Side-chain requirements for a minibinder against a Paraburkholderia phasin

The site on this target, a TIGR01841 family phasin from Paraburkholderia, posed the problem of covering a long, mostly helical surface of mixed chemistry. Aliphatic and aromatic side chains, which benefit from being shielded from water, lay beside amides and hydroxyls, which are costly to bury without a hydrogen-bond partner.

Target sequence: MSNQKFVAAESGSWAVHITTMTGHLFDGLCEVARLNLATCRSIFAGSREHLEGIVSAQTPEQLVRSQVDLLPWVASQAAGYTRAYMEIASDTAAKLR

Starting design, a 75-residue minibinder: MSEEEKKEEKKEEKTKKLLKKLKKILITTHIGFETFVLLLAVLGGPLLYAIIAGIILTAAIIEVIKKQIEEVKND

Predicted starting complex, target first:
Amino acid sequence: MSNQKFVAAESGSWAVHITTMTGHLFDGLCEVARLNLATCRSIFAGSREHLEGIVSAQTPEQLVRSQVDLLPWVASQAAGYTRAYMEIASDTAAKLR
Amino acid sequence: MSEEEKKEEKKEEKTKKLLKKLKKILITTHIGFETFVLLLAVLGGPLLYAIIAGIILTAAIIEVIKKQIEEVKND
């Protein structure tokens, strides 16, 4: 009987398990980074459209309307980011079980 | 010129001046926010804080603009 073989096999299994968990965490972080970049691109696209609204306003009331219209758009971005983030977190947590 | 026409012309001038003032403020704020978002993206910062800050800033600016418009209308 080889206690050294049994101990080495158990230690190797632990190392593989830790490496696998670390890989799942890294995959989750990569997905968050992708989400952040996609959100940045969406923000810059919406920013250009908003700036065009500011420049084109002919009256202060039109300017207020353009600012008020920004709120539902920003809220939509926040909601979409939150849903995507929670999905990534939930998927990552499931893998770490 | 009648008093009514003179009053209307002065009100229109106030409104145009207000519009120019508000556009300048909004454009400056817009550029500042874009710079902040870019810095967060480059530094790998928590983008969620930029989104929350954007919501708060937008709401505050809307209130400021509404007050400026009400002041012009009431004068």

All structures and binding effects described here came from computation rather than experiment. Each mutant was made from, and compared with, the best design so far.

Mutant 1. His30Leu with Ile65Met was far superior to the starting design by the score. The start could not be placed reliably on the target, whereas now Leu30, in the binder's first helix, lay against target Ser47 and Leu51, and Met65, in the second, against target Leu63, Val64 and Gln67. Both nonpolar side chains plausibly suited these partly aliphatic patches, although their contributions were not separated. Both substitutions were carried forward.

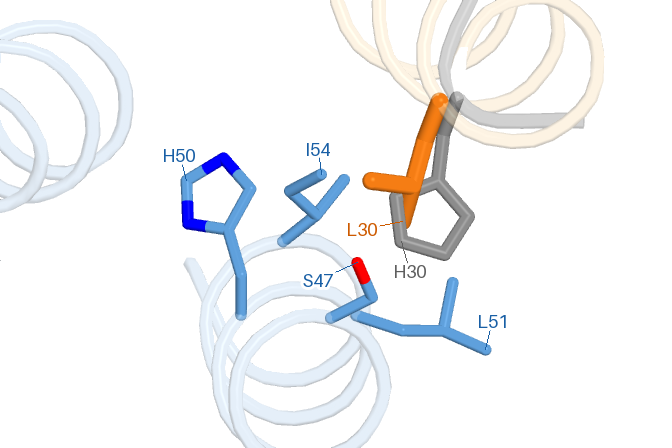
His30Leu, with the old side chain in gray, the new one in orange, and target Ser47, His50, Leu51 and Ile54 in blue. Each close-up shows one of several predicted models, with close polar atoms joined by dashes; only those that persist from model to model count as bonds in the text.

Mutant 2. Leu26Val left predicted affinity about the same and was not kept. The shorter side chain in the first helix still met target Ile54 and Gln67 but no longer reached Leu63. Binder Leu18 and Leu22 also lost contacts, perhaps offset by gains at binder Leu48 and Ile51.

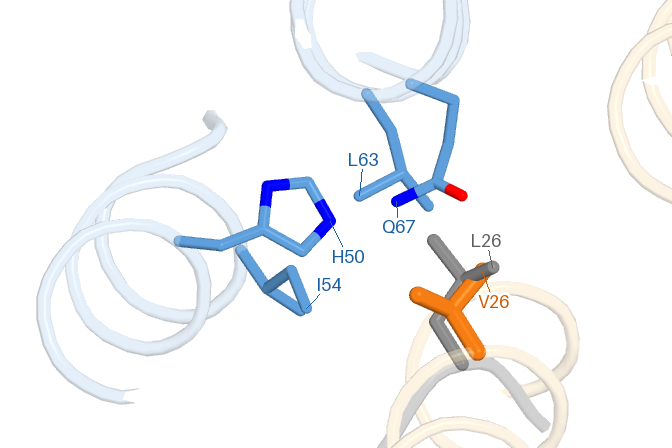
Leu26Val beside target His50, Ile54, Leu63 and Gln67.

Mutant 3. Leu22Ile with Met65Leu was predicted to diminish binding greatly, and neither was retained. Binder residue 22 still touched target Leu63, but residue 65 lost target Leu63 and Gln67, keeping only Val64. This suggested that branched leucine lacked methionine's reach, though an effect of Leu22Ile could not be excluded.

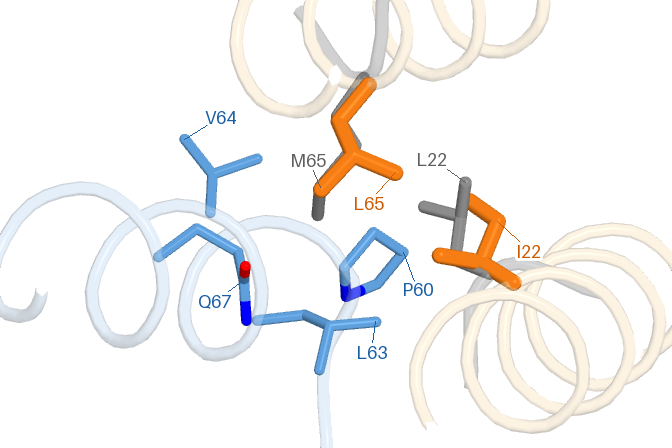
Met65Leu and Leu22Ile with target Pro60, Leu63, Val64 and Gln67.

Mutant 4. Leu47Asn with Thr58Leu gave much lower predicted affinity and was set aside. At the start of the binder's second helix, Asn47 formed a hydrogen bond to the backbone of target Asn36 but gave up leucine's contact with Cys40. Binder residue 58 stayed against target Leu70 and Leu71. Lost nonpolar packing may have outweighed the new bond, or the bulkier Leu58 may have fitted poorly.

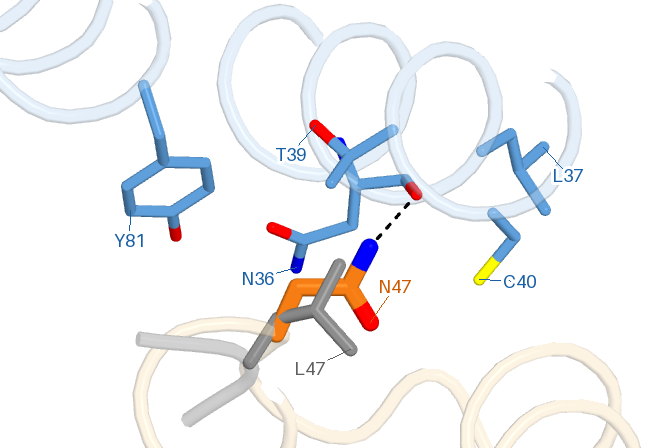
Leu47Asn near target Asn36, Leu37, Thr39, Cys40 and Tyr81.

Mutant 5. Leu30His with Asp75Asn was inferior by the score and was dropped. Binder His30 hydrogen-bonded to target Ser47 and touched His50 and Leu51, while the binder's terminal residue 75 made no lasting contact in either form. Binder Leu18, Leu22 and Thr58 each lost packing, so accommodating histidine may have loosened the fit elsewhere.

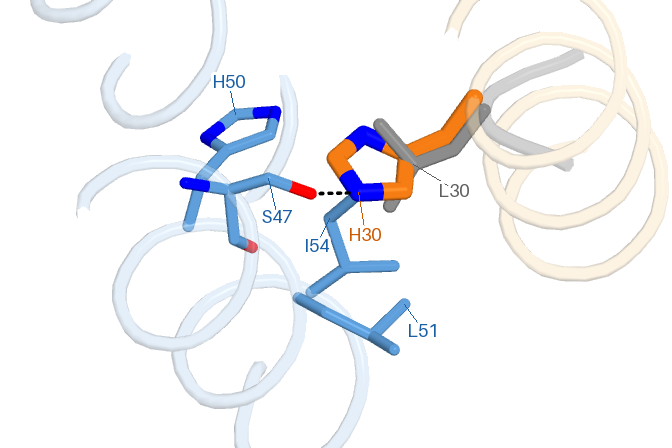
Leu30His with target Ser47, His50, Leu51 and Ile54.

Mutant 6. Leu47Lys alone lowered predicted affinity sharply and was not adopted. Lysine kept leucine's contacts with target Asn36 and Cys40 but lost Thr39, and binder Leu38 and Lys66 also lost contacts. A likely cost was placing a charge against an uncharged patch.

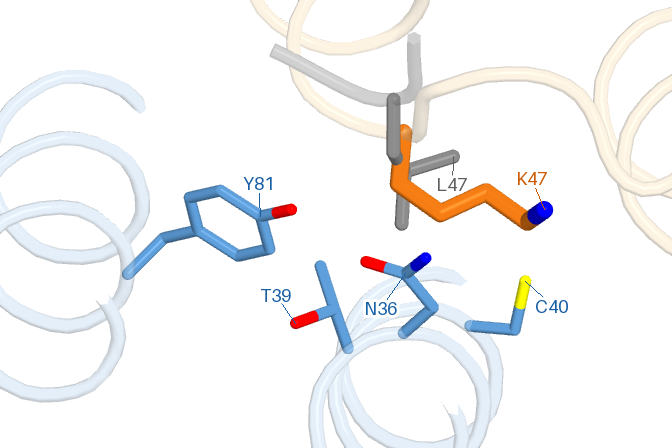
Leu47Lys beside target Asn36, Thr39, Cys40 and Tyr81.

Mutant 7. Glu34Leu with Met65Asp was far inferior by the score and was discarded. Binder Glu34 had rested on target Phe44 and Ser47, and Met65 on target Leu63, Val64 and Gln67, but the mutant yielded no reliable complex. A short carboxylate facing that aliphatic pair was a plausible cause, though neither substitution was tested alone.

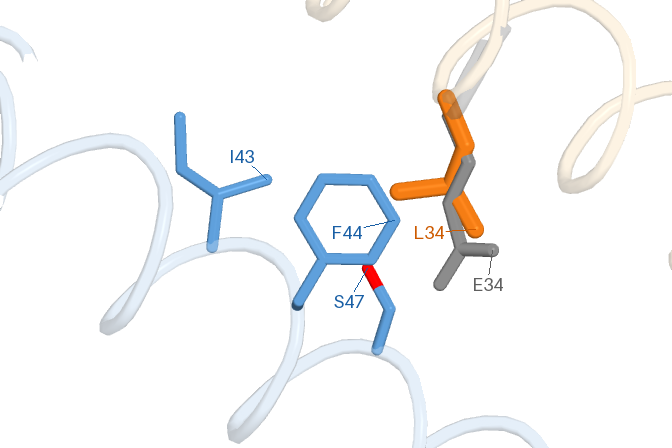
Glu34Leu with target Ile43, Phe44 and Ser47.

Mutant 8. With Leu19Met and Leu26Phe, predicted affinity was much lower, and neither was kept. Binder Leu19 had covered target Gln58, Thr59, Pro60 and Leu63, with binder Leu26 also bearing on Leu63. Larger or longer side chains may have crowded this region, but the mutant's placement was too uncertain to show it.

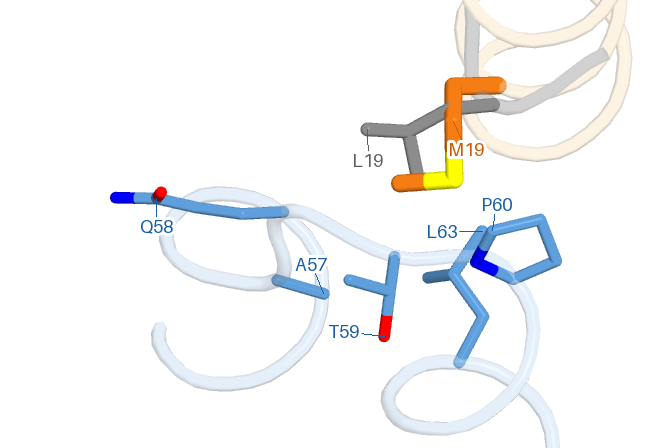
Leu19Met near target Ala57, Gln58, Thr59, Pro60 and Leu63.

Mutant 9. Phe36Tyr with Val42Ala was about level by the score and was not carried forward. Neither position in the binder's first helix engaged the target consistently before or after, which probably explained the tolerance.

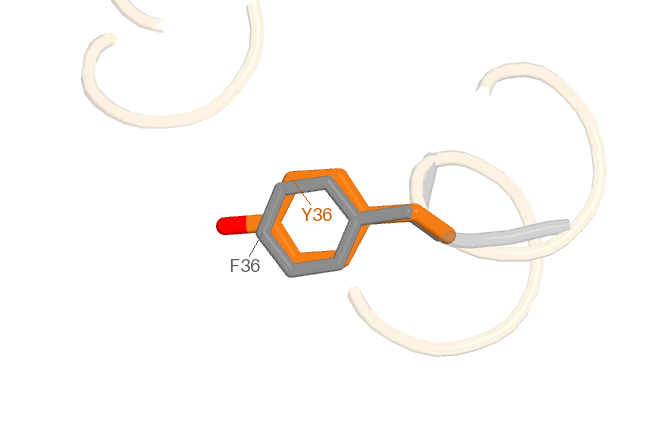
Phe36Tyr, with no target residue near enough to be drawn.

Mutant 10. Leu26Gln with Glu34Asn had little effect on predicted binding, leaving the best design so far in place. Binder Gln26 preserved packing against target Ile54 and Leu63 and hydrogen-bonded to Gln67. Binder Asn34 stayed on target Phe44 and hydrogen-bonded to Ser47. Finding polar partners may have just repaid these amides for the water they shed.

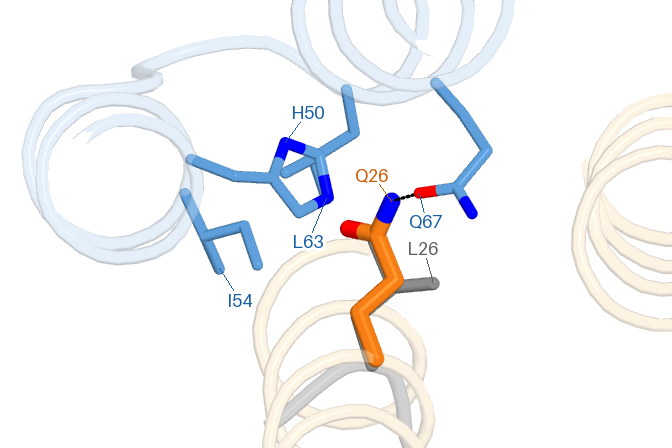
Leu26Gln beside target His50, Ile54, Leu63 and Gln67.

Mutant 11. Gly45Ile was predicted to boost binding. In the loop between the binder's helices, glycine had only grazed target Asn36, whereas Ile45 made a backbone hydrogen bond to it. Binder Leu47 gained a backbone hydrogen bond to target Tyr81, Pro46 reached target Tyr85, and Leu30 reached target His50, although Leu18 left target Pro60. Isoleucine may thus have acted by restricting a flexible loop more than by its own packing. This mutant became the best design so far.

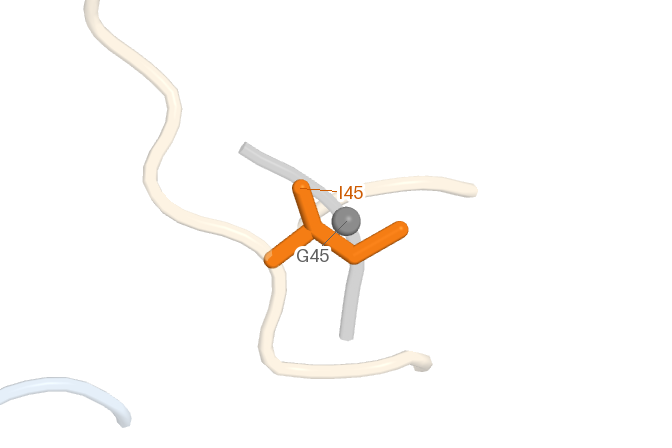
Gly45Ile, with no target residue close enough to be shown.

Mutant 12. Leu48Arg with Ile69Asp was far inferior by the score and was dropped. Near opposite ends of the binder's second helix, Leu48 had contacted target Tyr81, and Ile69 target Pro60 and Glu61. No dependable bound arrangement remained. Both substitutions put charge on nonpolar contact positions, and aspartate may also have been repelled by target Glu61.

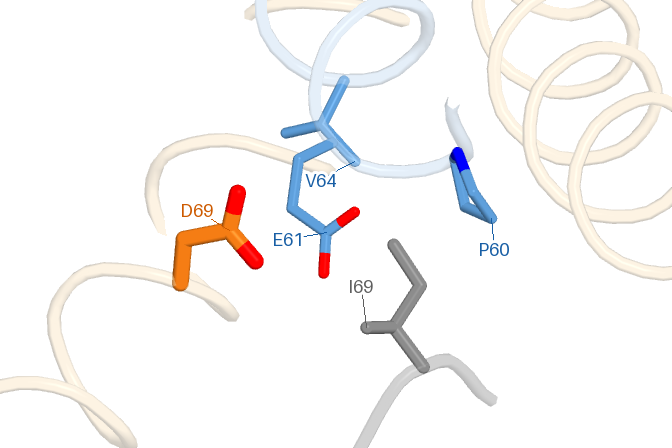
Ile69Asp, with the mutant overlaid on the earlier design's pose, near target Pro60, Glu61 and Val64.

Mutant 13. Pro46Met with Ile55Met was predicted to diminish binding strongly and was not retained. Binder residue 46 added target Tyr81 to its contact with Tyr85, and residue 55 added target Ala75 to Val74, while binder Leu30 lost target His50. These contacts, mostly gains, did not explain the outcome.

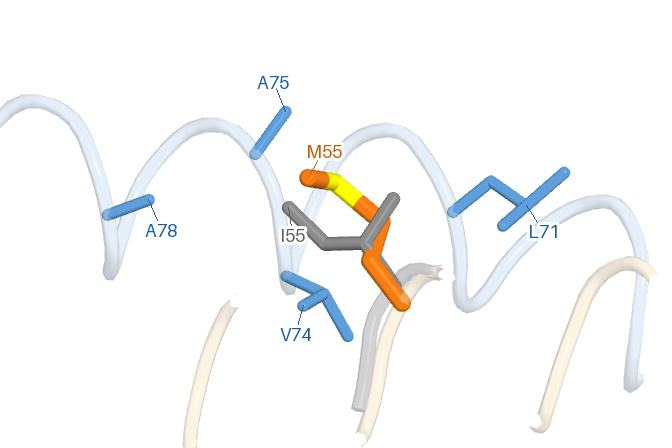
Ile55Met with target Leu71, Val74, Ala75 and Ala78.

Mutant 14. Leu30His with Ile51Leu left predicted affinity essentially unchanged, and the pair was not adopted. Binder His30 kept leucine's packing partners and added a hydrogen bond to target Ser47. In the second helix, binder residue 51 remained on target Ala78 and Tyr81. Either histidine was tolerated in this setting or the two substitutions offset each other.

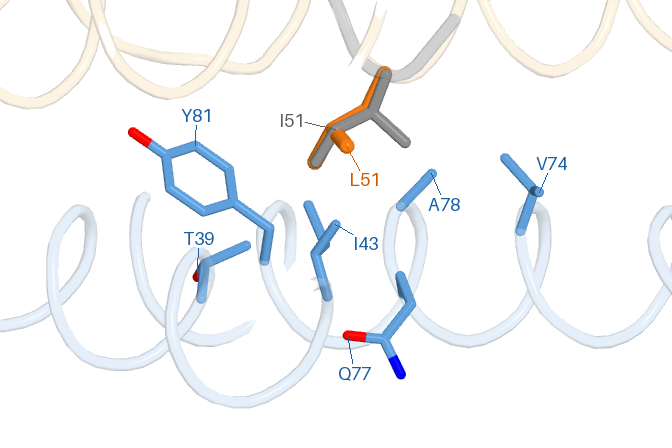
Ile51Leu among target Thr39, Ile43, Val74, Gln77, Ala78 and Tyr81.

Mutant 15. For Ile27Arg with Pro46Thr, predicted affinity was far lower, and both were set aside. In the binder's first helix, Arg27 kept target Leu51 but lost Ile54. Binder Thr46 stayed on target Tyr85 and gained a hydrogen bond to Tyr81. Charge against an aliphatic patch, loss of proline's rigidity in the loop, or both could have been responsible.

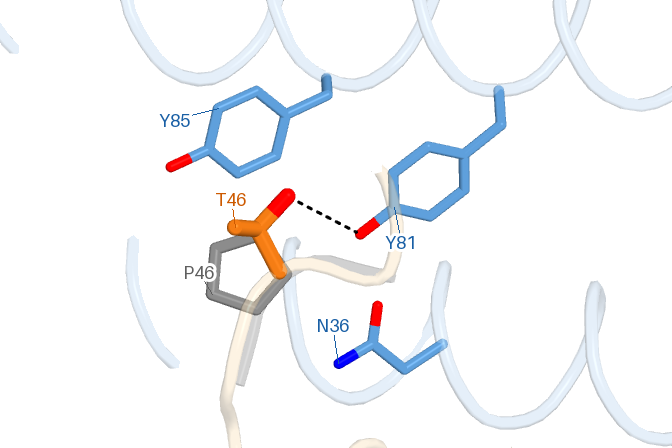
Pro46Thr near target Asn36, Tyr81 and Tyr85.

Mutant 16. Leu47Pro with Ile51Leu was superior by the score and became the best design so far. Binder Pro47 added target Cys40 to contacts with Asn36, Thr39 and Tyr81. Binder Leu51 left target Tyr81, kept Ala78 and reached Ile43, Val74 and Gln77, while binder Val37 gained target Cys40 and Phe44. Hydrogen bonds from binder residues 34, 45 and 47 were lost, so broader packing apparently compensated. Proline often suits the start of a helix, but the gain could be assigned only to the pair.

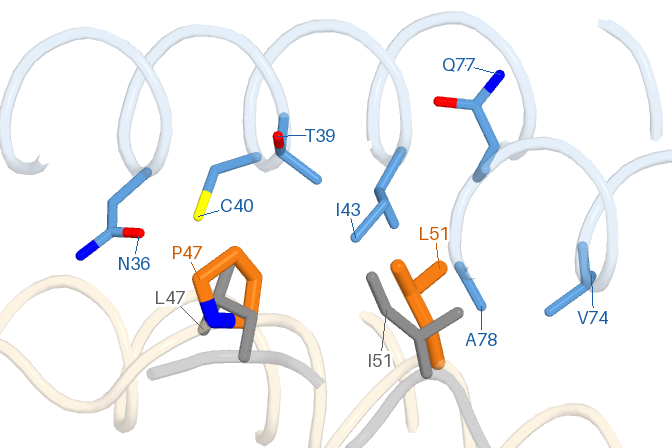
Ile51Leu and Leu47Pro with target Asn36, Thr39, Cys40, Ile43, Val74, Gln77 and Ala78.

Mutant 17. Leu18Arg with Leu30His was predicted to diminish binding greatly and was not kept. Binder Leu18 had rested on target Pro60, whereas arginine found no stable partner. Binder His30 hydrogen-bonded to target Ser47 but lost His50, and the salt bridge from binder Lys73 to target Glu61 disappeared. Since histidine had been tolerated in mutant 14, disruption around target Pro60 and Glu61 may have mattered more, although Leu18Arg was not tested alone.

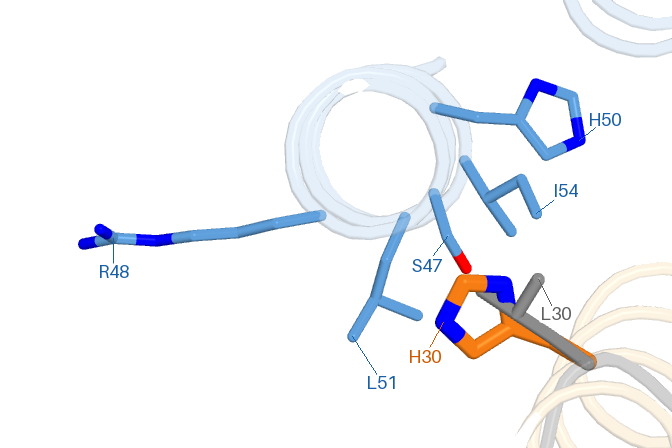
Leu30His beside target Ser47, Arg48, His50, Leu51 and Ile54.

The best design overall was mutant 16, which carried His30Leu, Gly45Ile, Leu47Pro, Ile51Leu and Ile65Met. It was far superior to the start by the score, and its interface was predicted with confidence.

Final sequence: MSEEEKKEEKKEEKTKKLLKKLKKILITTLIGFETFVLLLAVLGIPPLYALIAGIILTAAIIEVMKKQIEEVKND

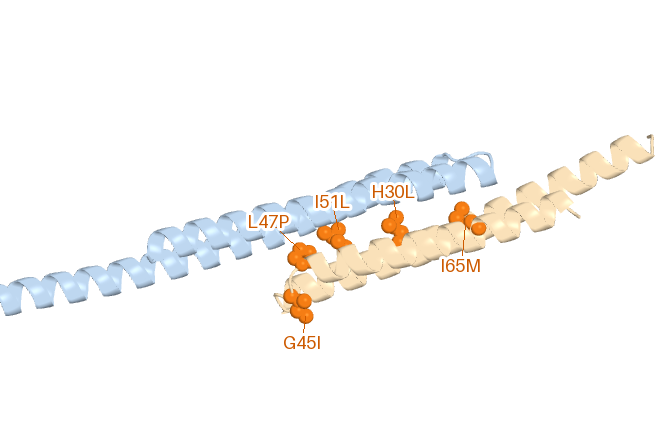
The whole final complex, with the target in pale blue, the binder in pale orange and side chains that differ from the start as orange spheres.

Overall, the predictions favored a largely nonpolar face spread over two helices. On the binder's first helix, Leu18, Leu19, Leu22, Leu26, Ile27 and Leu30 covered the target from Ser47 to Leu63, and Val37 met target Cys40, Ile43 and Phe44. On the second, Pro47, Leu48, Leu51 and Ile55 spanned the target's Asn36 to Ile43 and Val74 to Tyr81 segments, while Thr58, Ile61, Ile62, Met65 and Ile69 followed the target from Leu71 back to Pro60. Binder Lys23 added hydrogen bonds to the backbone of target Val55 and Ala57, and binder Lys73 paired with target Glu61.

The favored binder combined a long, flexible methionine at 65, leucine at 30, isoleucine in place of glycine at 45, and proline at 47 together with leucine at 51. Amides with hydrogen-bond partners were tolerated at 26 and 34, as were valine at 26 and substitutions off the interface at 36 and 42. Histidine at 30 was tolerated in only one setting. The predictions argued most directly against lysine at 47 and, from paired substitutions only, against charge at 18, 27, 48, 65 and 69, an aromatic ring at 26, and replacement of Pro46. An added contact or hydrogen bond did not by itself ensure higher predicted affinity.